# Substitutions in a minibinder against a Knr4/Smi1-like protein

The target is a bacterial Knr4/Smi1-like domain-containing protein.

Target sequence: MLKKTTSQKVSTFLNGIDEARLIKALDACVAHLARLGCPVVSLLQPGLTAAEVARFEATLPFQLTEELRAVYRWRNGTRAQEGDILESLWFYPGFYLVSLERACEIFKERKDAPQWRKGWFPLFEDGAGDFFVVPCKKKAANRAPVIGFIHGEPEQLVEYLDVTSMIETLADCYAQGAFFVNADGFLDMDDDAHQRIARQHNPGVTEWQS

Starting binder sequence: MSDDETVRLDYDVVVALFEFARETGAGALSAAEFLRQAEEEMDDDGSVEMTPGEFRRRTGVDYDDFGEYFRRLLR

Predicted complex (target, then binder):
Amino acid sequence: MLKKTTSQKVSTFLNGIDEARLIKALDACVAHLARLGCPVVSLLQPGLTAAEVARFEATLPFQLTEELRAVYRWRNGTRAQEGDILESLWFYPGFYLVSLERACEIFKERKDAPQWRKGWFPLFEDGAGDFFVVPCKKKAANRAPVIGFIHGEPEQLVEYLDVTSMIETLADCYAQGAFFVNADGFLDMDDDAHQRIARQHNPGVTEWQS
Amino acid sequence: MSDDETVRLDYDVVVALFEFARETGAGALSAAEFLRQAEEEMDDDGSVEMTPGEFRRRTGVDYDDFGEYFRRLLR
């Protein structure tokens, strides 16, 4: 009579995201960027309303995850203009947070490109063809893994368990000094420390185990 | 749960599986490989169905133990 499924219990448990946890990690990253004197702090754009997010979402063949919606309500990525020094935009070494408008443009430009899998939505880019993407589906999920898209590579690998885990990894890398400003004035990282911290926050992700 | 009864998995469940593994030390598995396989199999709403036996074979995690973990978290 009554169906008892572990999947149904899990779905009830996970019927939302821990938005406070995600926002805390995002704010921690910004606080560290400010402490380090990074220009990106003044380039992060005001958060979007839910109606504004929905308007962009309506142009896509899928729904954003709740984590992605929360990120864009927090801040609308980075103000980036032609001619900017890309390193000055970085939210962490190598990558900047893409505005929702720009992310939608990237998706539409790349959705049919080789190696771009269905529903991959770009959250971060380096400006040179590499991204961190989140796979989105027609039915909105709360969260999804974060995949490193490296152009020209035969495989695109899961690097973070979800957006919250990614941002907590980044915040912890700042807190432990794995991310720092180098002699040229740009964000840089201690690769070994970054790998160790990422492994701690993303157990089972093979990218960090080798 | 019967080994013949399928369960429906989505990205929320996949992420919870890795959180479960971290909390309990169980199922130290190739999370990236499972997720990659699941992405190939997921339908347009992001779900895949499998039996608890298949779940165990793929993840190394007992589905009922996984469910017990969430029952504790719910109260």
């Amino acid at each position: 009579m009554l169906k008892k499924t572990t999947s149904q219990k899990v779905s009830t448990f996970l019927n939302g995201i821990d938005e406070a946890r995600l926002i805390k990690a995002l704010d921690a990253c910004v606080a560290h960027l400010a402490r380090l004197g990074c220009p990106v702090v003044s380039l992060l754009q005001p958060g979007l309303t839910a109606a504004e997010v929905a308007r962009f979402e309506a142009t896509l063949p899928f729904q954003l995850t709740e984590e992605l919606r929360a990120v864009y309500r927090w801040r609308n990525g980075t103000r980036a203009q032609e001619g900017d020094i890309l390193e000055s935009l970085w939210f962490y070494p190598g990558f900047y947070l893409v505005s929702l408008e720009r992310a939608c443009e990237i998706f539409k430009e790349r959705k049919d490109a080789p190696q771009w899998r269905k529903g991959w939505f770009p959250l971060f880019e380096d400006g040179a063809g590499d991204f961190f993407v989140v796979p989105c589906k027609k039915k909105a999920a709360n969260r999804a893994p974060v995949i490193g898209f490296i152009h020209g590579e035969p495989e695109q690998l899961v690097e973070y368990l979800d957006v919250t885990s990614m941002i907590e990894t980044l915040a912890d890398c700042y807190a432990q000094g794995a991310f720092f400003v180098n002699a040229d004035g740009f964000l840089d990282m201690d690769d070994d420390a970054h790998q160790r911290i990422a492994r701690q926050h993303n157990p089972g992700v093979t990218e960090w185990q080798s | 749960m019967s080994d013949d009864e399928t369960v429906r998995l989505d990205y929320d469940v996949v992420v919870a599986l890795f959180e479960f593994a971290r909390e309990t030390g169980a199922g130290a598995l190739s999370a990236a490989e499972f997720l990659r396989q699941a992405e190939e199999e997921m339908d347009d709403d992001g779900s895949v169905e499998m039996t608890p036996g298949e779940f165990r074979r793929r993840t190394g995690v007992d589905y009922d133990d996984f469910g017990e973990y969430f029952r504790r978290l719910l109260r």

All structures and outcomes here come from computed predictions, not from measurements.

1. Q: Is the binder predicted to bind the target better with Phe18 to Leu?

A: No, about the same. This first-helix substitution trades an aromatic ring for a smaller hydrophobic group, and neither version docks reliably. The starting design remains the parent sequence, the best so far, on which each mutant is built and against which it is judged.

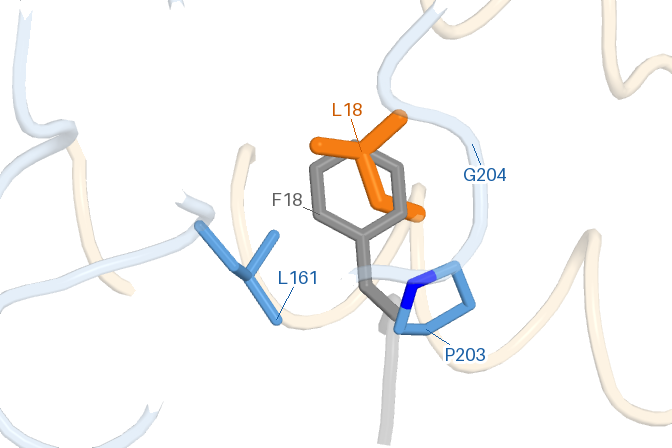
Binder Phe18 to Leu, with the old side chain gray, the new one orange, and target Leu161, Pro203 and Gly204 blue. Here and below, any dashes link polar atoms that lie close in one sampled model; the text counts only contacts that most of the models share.

2. Q: How do Asp12 to Trp, Phe18 to Leu and Leu29 to Gln alter predicted recognition of the target?

A: Recognition worsens. Besides the Phe18 change, the first helix exchanges an acid for a bulky ring, and a loop becomes more polar. With no dependable model of the complex, contacts cannot explain the decline.

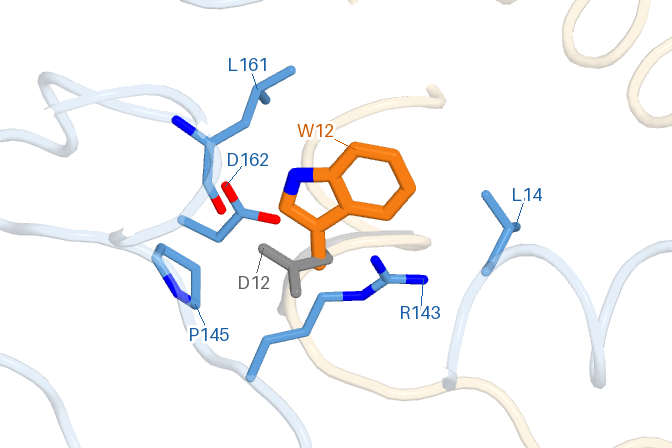
Binder Asp12 to Trp near target Leu14, Arg143 and Pro145, with the parent overlaid on the mutant's pose.

3. Q: Do Asp12 to Ser, Phe70 to Ser and Arg71 to Leu weaken or strengthen the modelled association?

A: They do neither. The binder loses a negative charge from its first helix, and a ring and a positive charge from its fourth. Its placement stays uncertain, and the parent sequence stands.

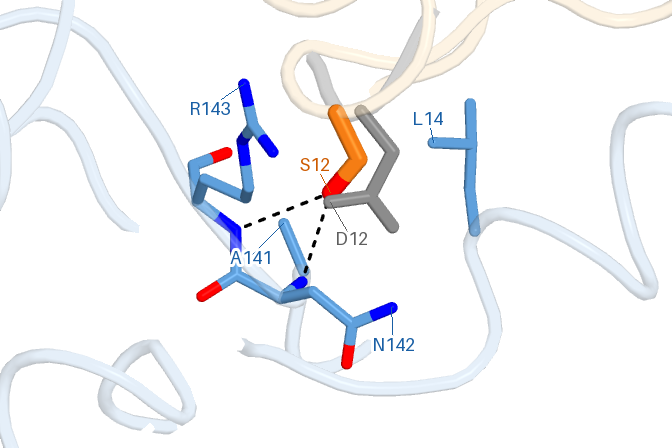
Binder Asp12 to Ser, with target Leu14, Asn142 and Arg143.

4. Q: Is predicted binding preserved with Asp12 to Pro and Asp44 to Met?

A: No, it is reduced. Proline may distort the first helix, while methionine removes a charge from a loop. Neither design docks convincingly, and the two effects cannot be separated.

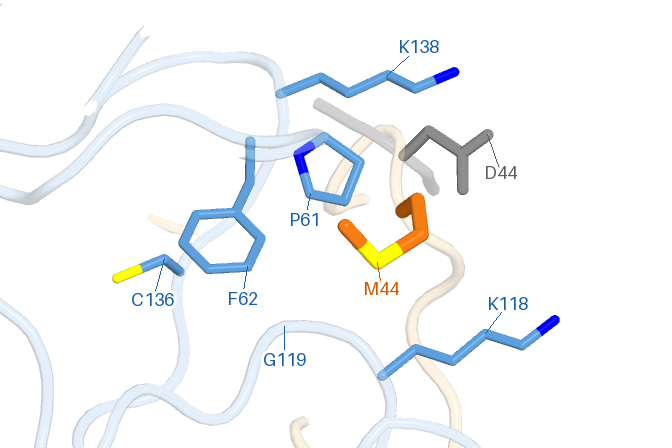
Binder Asp44 to Met, with target Lys118, Cys136 and Lys138.

5. Q: Is the binder expected to bind better with Tyr11 to Val, Asp12 to Leu and Arg22 to Gln?

A: No, worse. The first helix gives up an aromatic ring and two charges at once. There are no trustworthy contacts to show which loss matters.

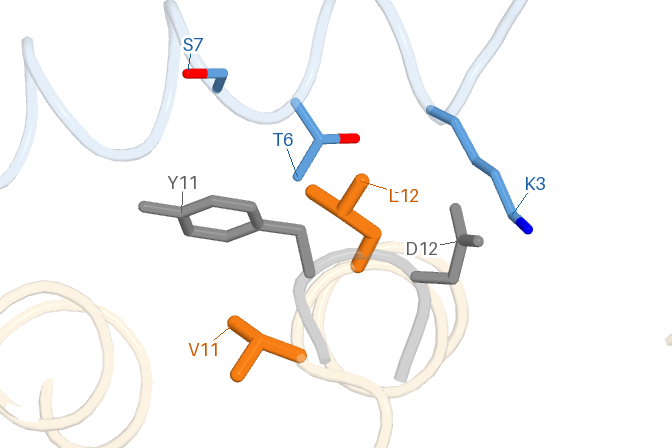
Binder Tyr11 to Val and Asp12 to Leu near target Lys3, Thr6 and Ser7, with the parent overlaid on the mutant's pose.

6. Q: How does Phe66 to Trp alter modelled recognition?

A: Recognition worsens. The larger ring might crowd the binder's fold around its fourth helix, but this is conjecture, since neither version settles on the target.

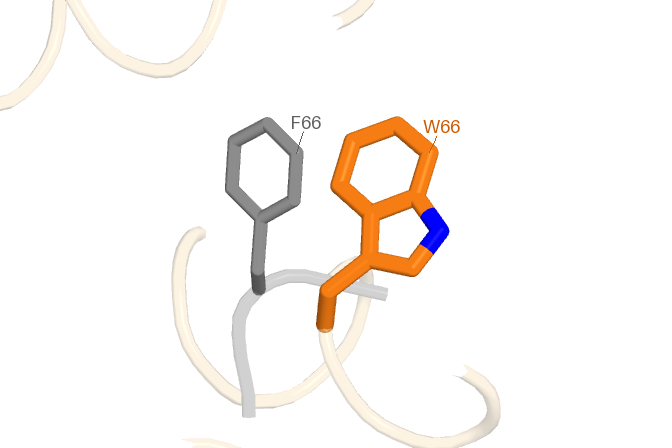
Binder Phe66 to Trp, with the parent overlaid on the mutant's pose and no target residue close enough to draw.

7. Q: Does Asp12 to Tyr weaken or strengthen the predicted association?

A: It weakens it. Docking remains uncertain, but binder position 12 now changes alone, suggesting that a large aromatic group suits it less well than a short acid.

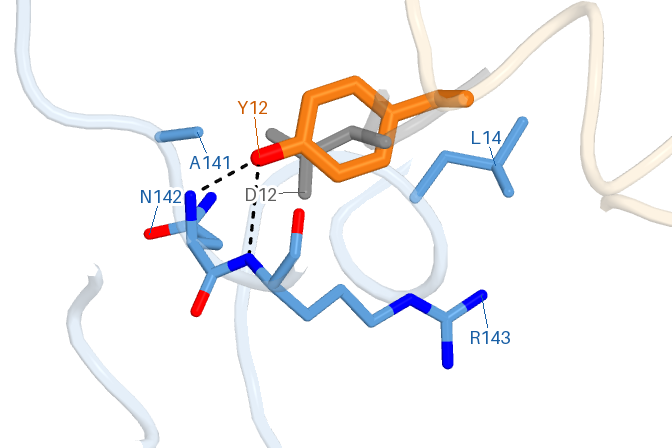
Binder Asp12 to Tyr, with target Leu14, Asn142 and Arg143.

8. Q: Is computed binding preserved in the Asp12 to Thr mutant?

A: Yes, essentially preserved, though still without a reliable placement. Threonine and tyrosine both remove the charge, so their differing outcomes suggest that size matters more here. The parent sequence keeps Asp12.

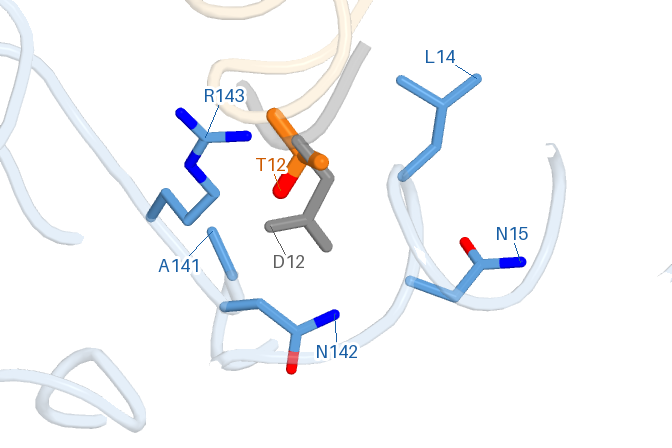
Binder Asp12 to Thr, with target Leu14, Asn15, Asn142 and Arg143.

9. Q: Is the binder predicted to bind better with Arg8 to Glu?

A: Yes, better. With this charge reversal in its first strand, the binder takes up a defined position. Its Glu8 only grazes target Ser7, so direct contact explains little, although a more negative surface may suit the target's lysine-rich N-terminal stretch. This mutant becomes the parent sequence.

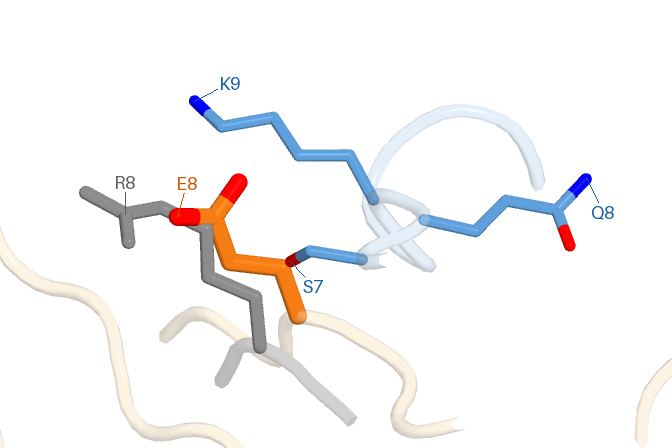
Binder Arg8 to Glu, with target Ser7, Gln8 and Lys9.

10. Q: How does Val15 to Asp alter predicted recognition?

A: Recognition worsens sharply. Val15, in the binder's first helix, rests against target Arg143, whereas the mutant no longer docks reliably. Aspartate could in principle pair with arginine, but the cost of partly burying a charge probably outweighs that.

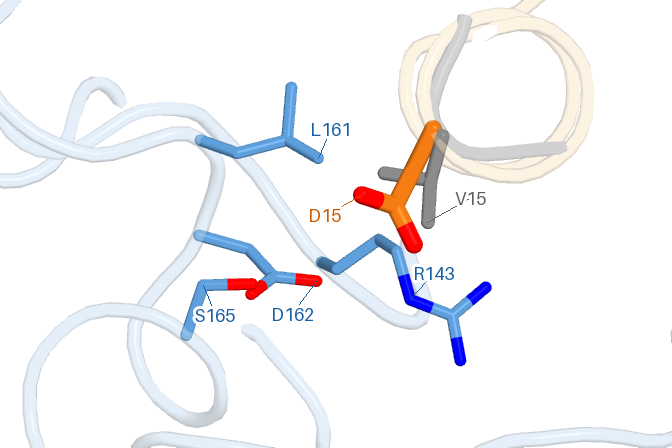
Binder Val15 to Asp near target Arg143, Leu161 and Asp162, with the mutant overlaid on the parent's pose.

11. Q: Does Val15 to Phe weaken or strengthen the modelled association?

A: It strengthens it. The ring keeps the contact with target Arg143 and also reaches Ala144, Pro145, Leu161 and Asp162, apparently covering a partly nonpolar patch that valine cannot span. The binder shifts: its Ala32 meets target Val205, its Glu40 lies against target Arg117 and forms a salt bridge with it, and its Phe18 leaves target Gly204. Phe15 joins the parent sequence.

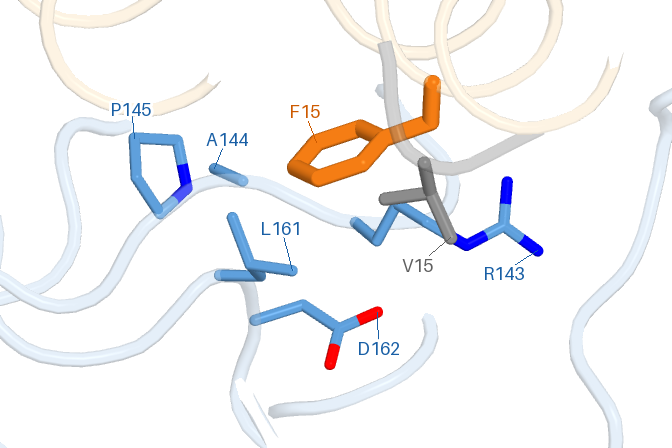
Binder Val15 to Phe, with target Arg143, Ala144, Pro145, Leu161 and Asp162.

12. Q: Is predicted binding preserved with Met1 to Glu and Met42 to Gln?

A: No, it is greatly reduced. In the parent sequence, Met1 just brushes target Thr5, while loop residue Met42 lies against target Lys137. The mutant has no dependable placement. Losing nonpolar contact with the lysine's carbon chain is a plausible cause, but neither substitution is tested alone.

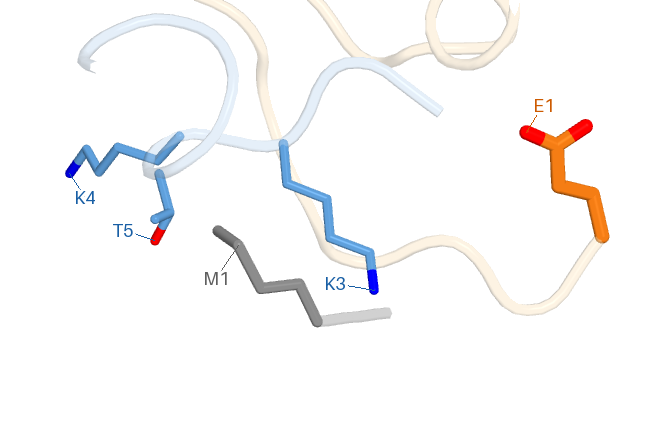
Binder Met1 to Glu near target Lys3, Lys4 and Thr5, with the mutant overlaid on the parent's pose.

13. Q: Is the binder expected to bind better with Ser2 to Trp and Gly46 to Tyr?

A: No, far worse, and reliable docking is lost. These loop residues contribute little directly: Ser2 has no lasting target contact, and Gly46 only skims target Lys137. The large rings may not fit, or the loop may need glycine's flexibility, but the contacts leave this open.

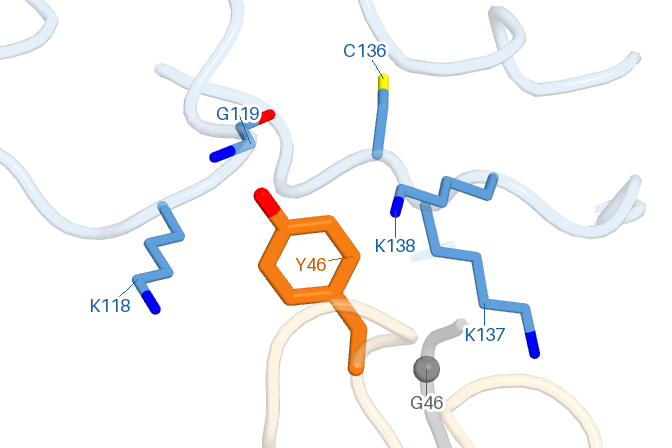
Binder Gly46 to Tyr, with target Lys118, Lys137 and Lys138.

14. Q: How do Arg36 to Gln and Phe70 to Leu alter computed recognition?

A: Recognition improves. In the binder's second helix, Arg36 hardly reaches target Glu155 and Val158. Gln36 hydrogen-bonds to the backbone of target Gln156 and Val158 and sits against Leu157 and Val158. An amide can both donate and accept hydrogen bonds, which suits exposed strand backbone.

In the fourth helix, Leu70 gives up the contacts Phe70 makes with target Val10, Phe13 and Leu14. Elsewhere, binder Glu39 gains contact with target Ile147, binder Asp12 loses its salt bridge to target Arg143, and binder Leu35 leaves target Val158. The new hydrogen bonds may outweigh these losses, but the gain belongs to the pair, and both substitutions carry forward.

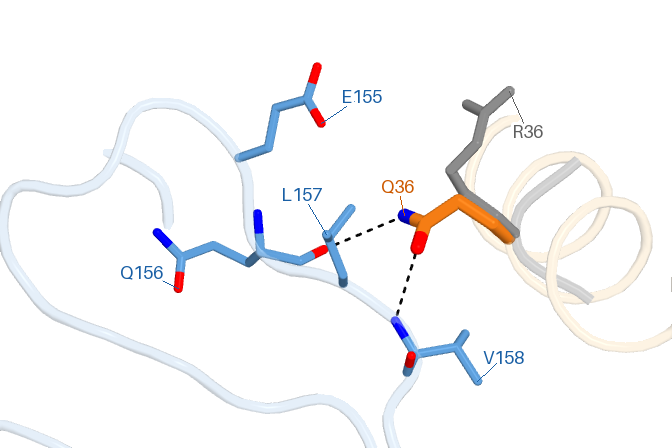
Binder Arg36 to Gln, with target Glu155, Gln156, Leu157 and Val158.

15. Q: Does Leu73 to Ile weaken or strengthen the predicted association?

A: It does neither. Leu73, in the binder's fourth helix, makes only glancing contact with target Leu14, and isoleucine makes none that persists. Little seems to be at stake in this conservative swap, and the parent sequence is unchanged.

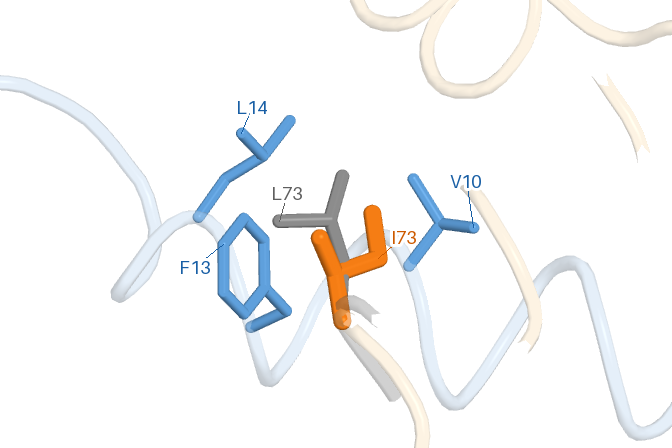
Binder Leu73 to Ile, with target Val10, Phe13 and Leu14.

16. Q: Is modelled binding preserved with Val14 to Ile, Glu40 to Arg and Leu74 to Ala?

A: Preserved and improved. Binder positions 14 and 74 have no consistent target contact before or after. In the second helix, Arg40 retains Glu40's backbone hydrogen bond to target Arg117, but trades packing against that residue for a salt bridge with target Glu155. Binder Tyr11 also gains contact with target Lys137. The new charge pair is a plausible contributor, though no mutant isolates it. All three substitutions are kept.

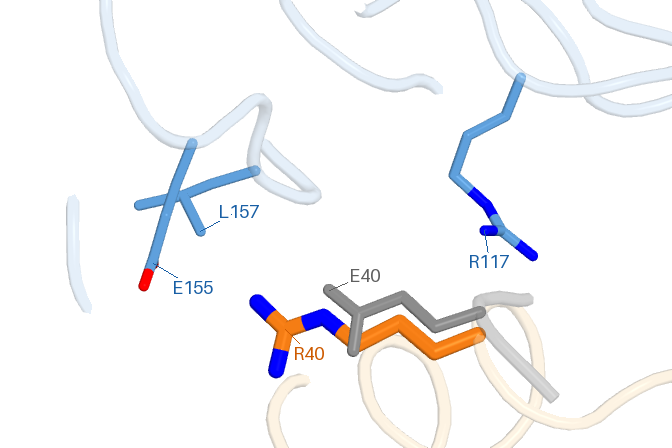
Binder Glu40 to Arg, with target Arg117, Glu155 and Leu157.

The best design overall is mutant 16, which carries Glu8, Ile14, Phe15, Gln36, Arg40, Leu70 and Ala74. It ranks far above the start and has a confidently predicted interface.

Final binder sequence: MSDDETVELDYDVIFALFEFARETGAGALSAAEFLQQAEREMDDDGSVEMTPGEFRRRTGVDYDDFGEYLRRLAR

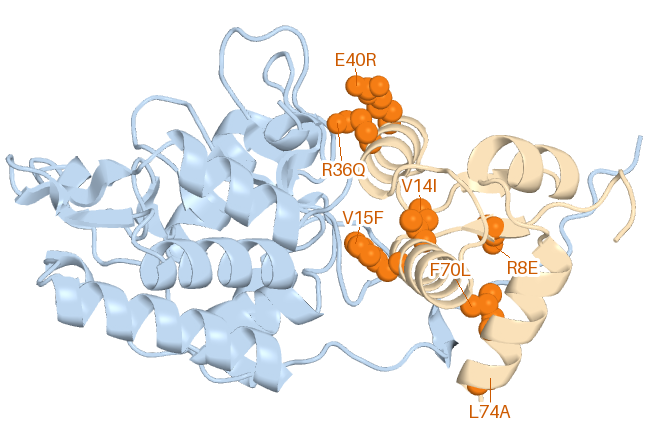
The final complex, with the target pale blue, the binder pale orange, and side chains that differ from the start as orange spheres.

In the binder's first helix, the predictions favor an aromatic ring at position 15, against target Arg143, Ala144, Leu161 and Asp162. They prefer a small polar residue at position 12, where aspartate hydrogen-bonds to target Asn142. Alongside, binder Tyr11 covers target Pro135, Lys137, Ala144 and Pro145. In the preceding strand, glutamate is favored over arginine at position 8.

In the second helix, the favored design offers an amide at position 36 to the target backbone and a positive charge at 40 to target Glu155, though both arrive with other substitutions. Binder Leu35 rests on target Pro145 and Leu161, while binder Glu39 pairs with target Arg117 and hydrogen-bonds to Trp120; neither position is varied. In the following loop, Met42 lies against target Lys137, and Asp44 forms salt bridges with target Lys118 and Lys138.

The predictions argue against aspartate at binder position 15, a bulky ring at 12 and tryptophan at 66. Combined substitutions also counsel caution over making Met1 and Met42 polar, removing the acid at 44, or placing large rings at 2 and 46.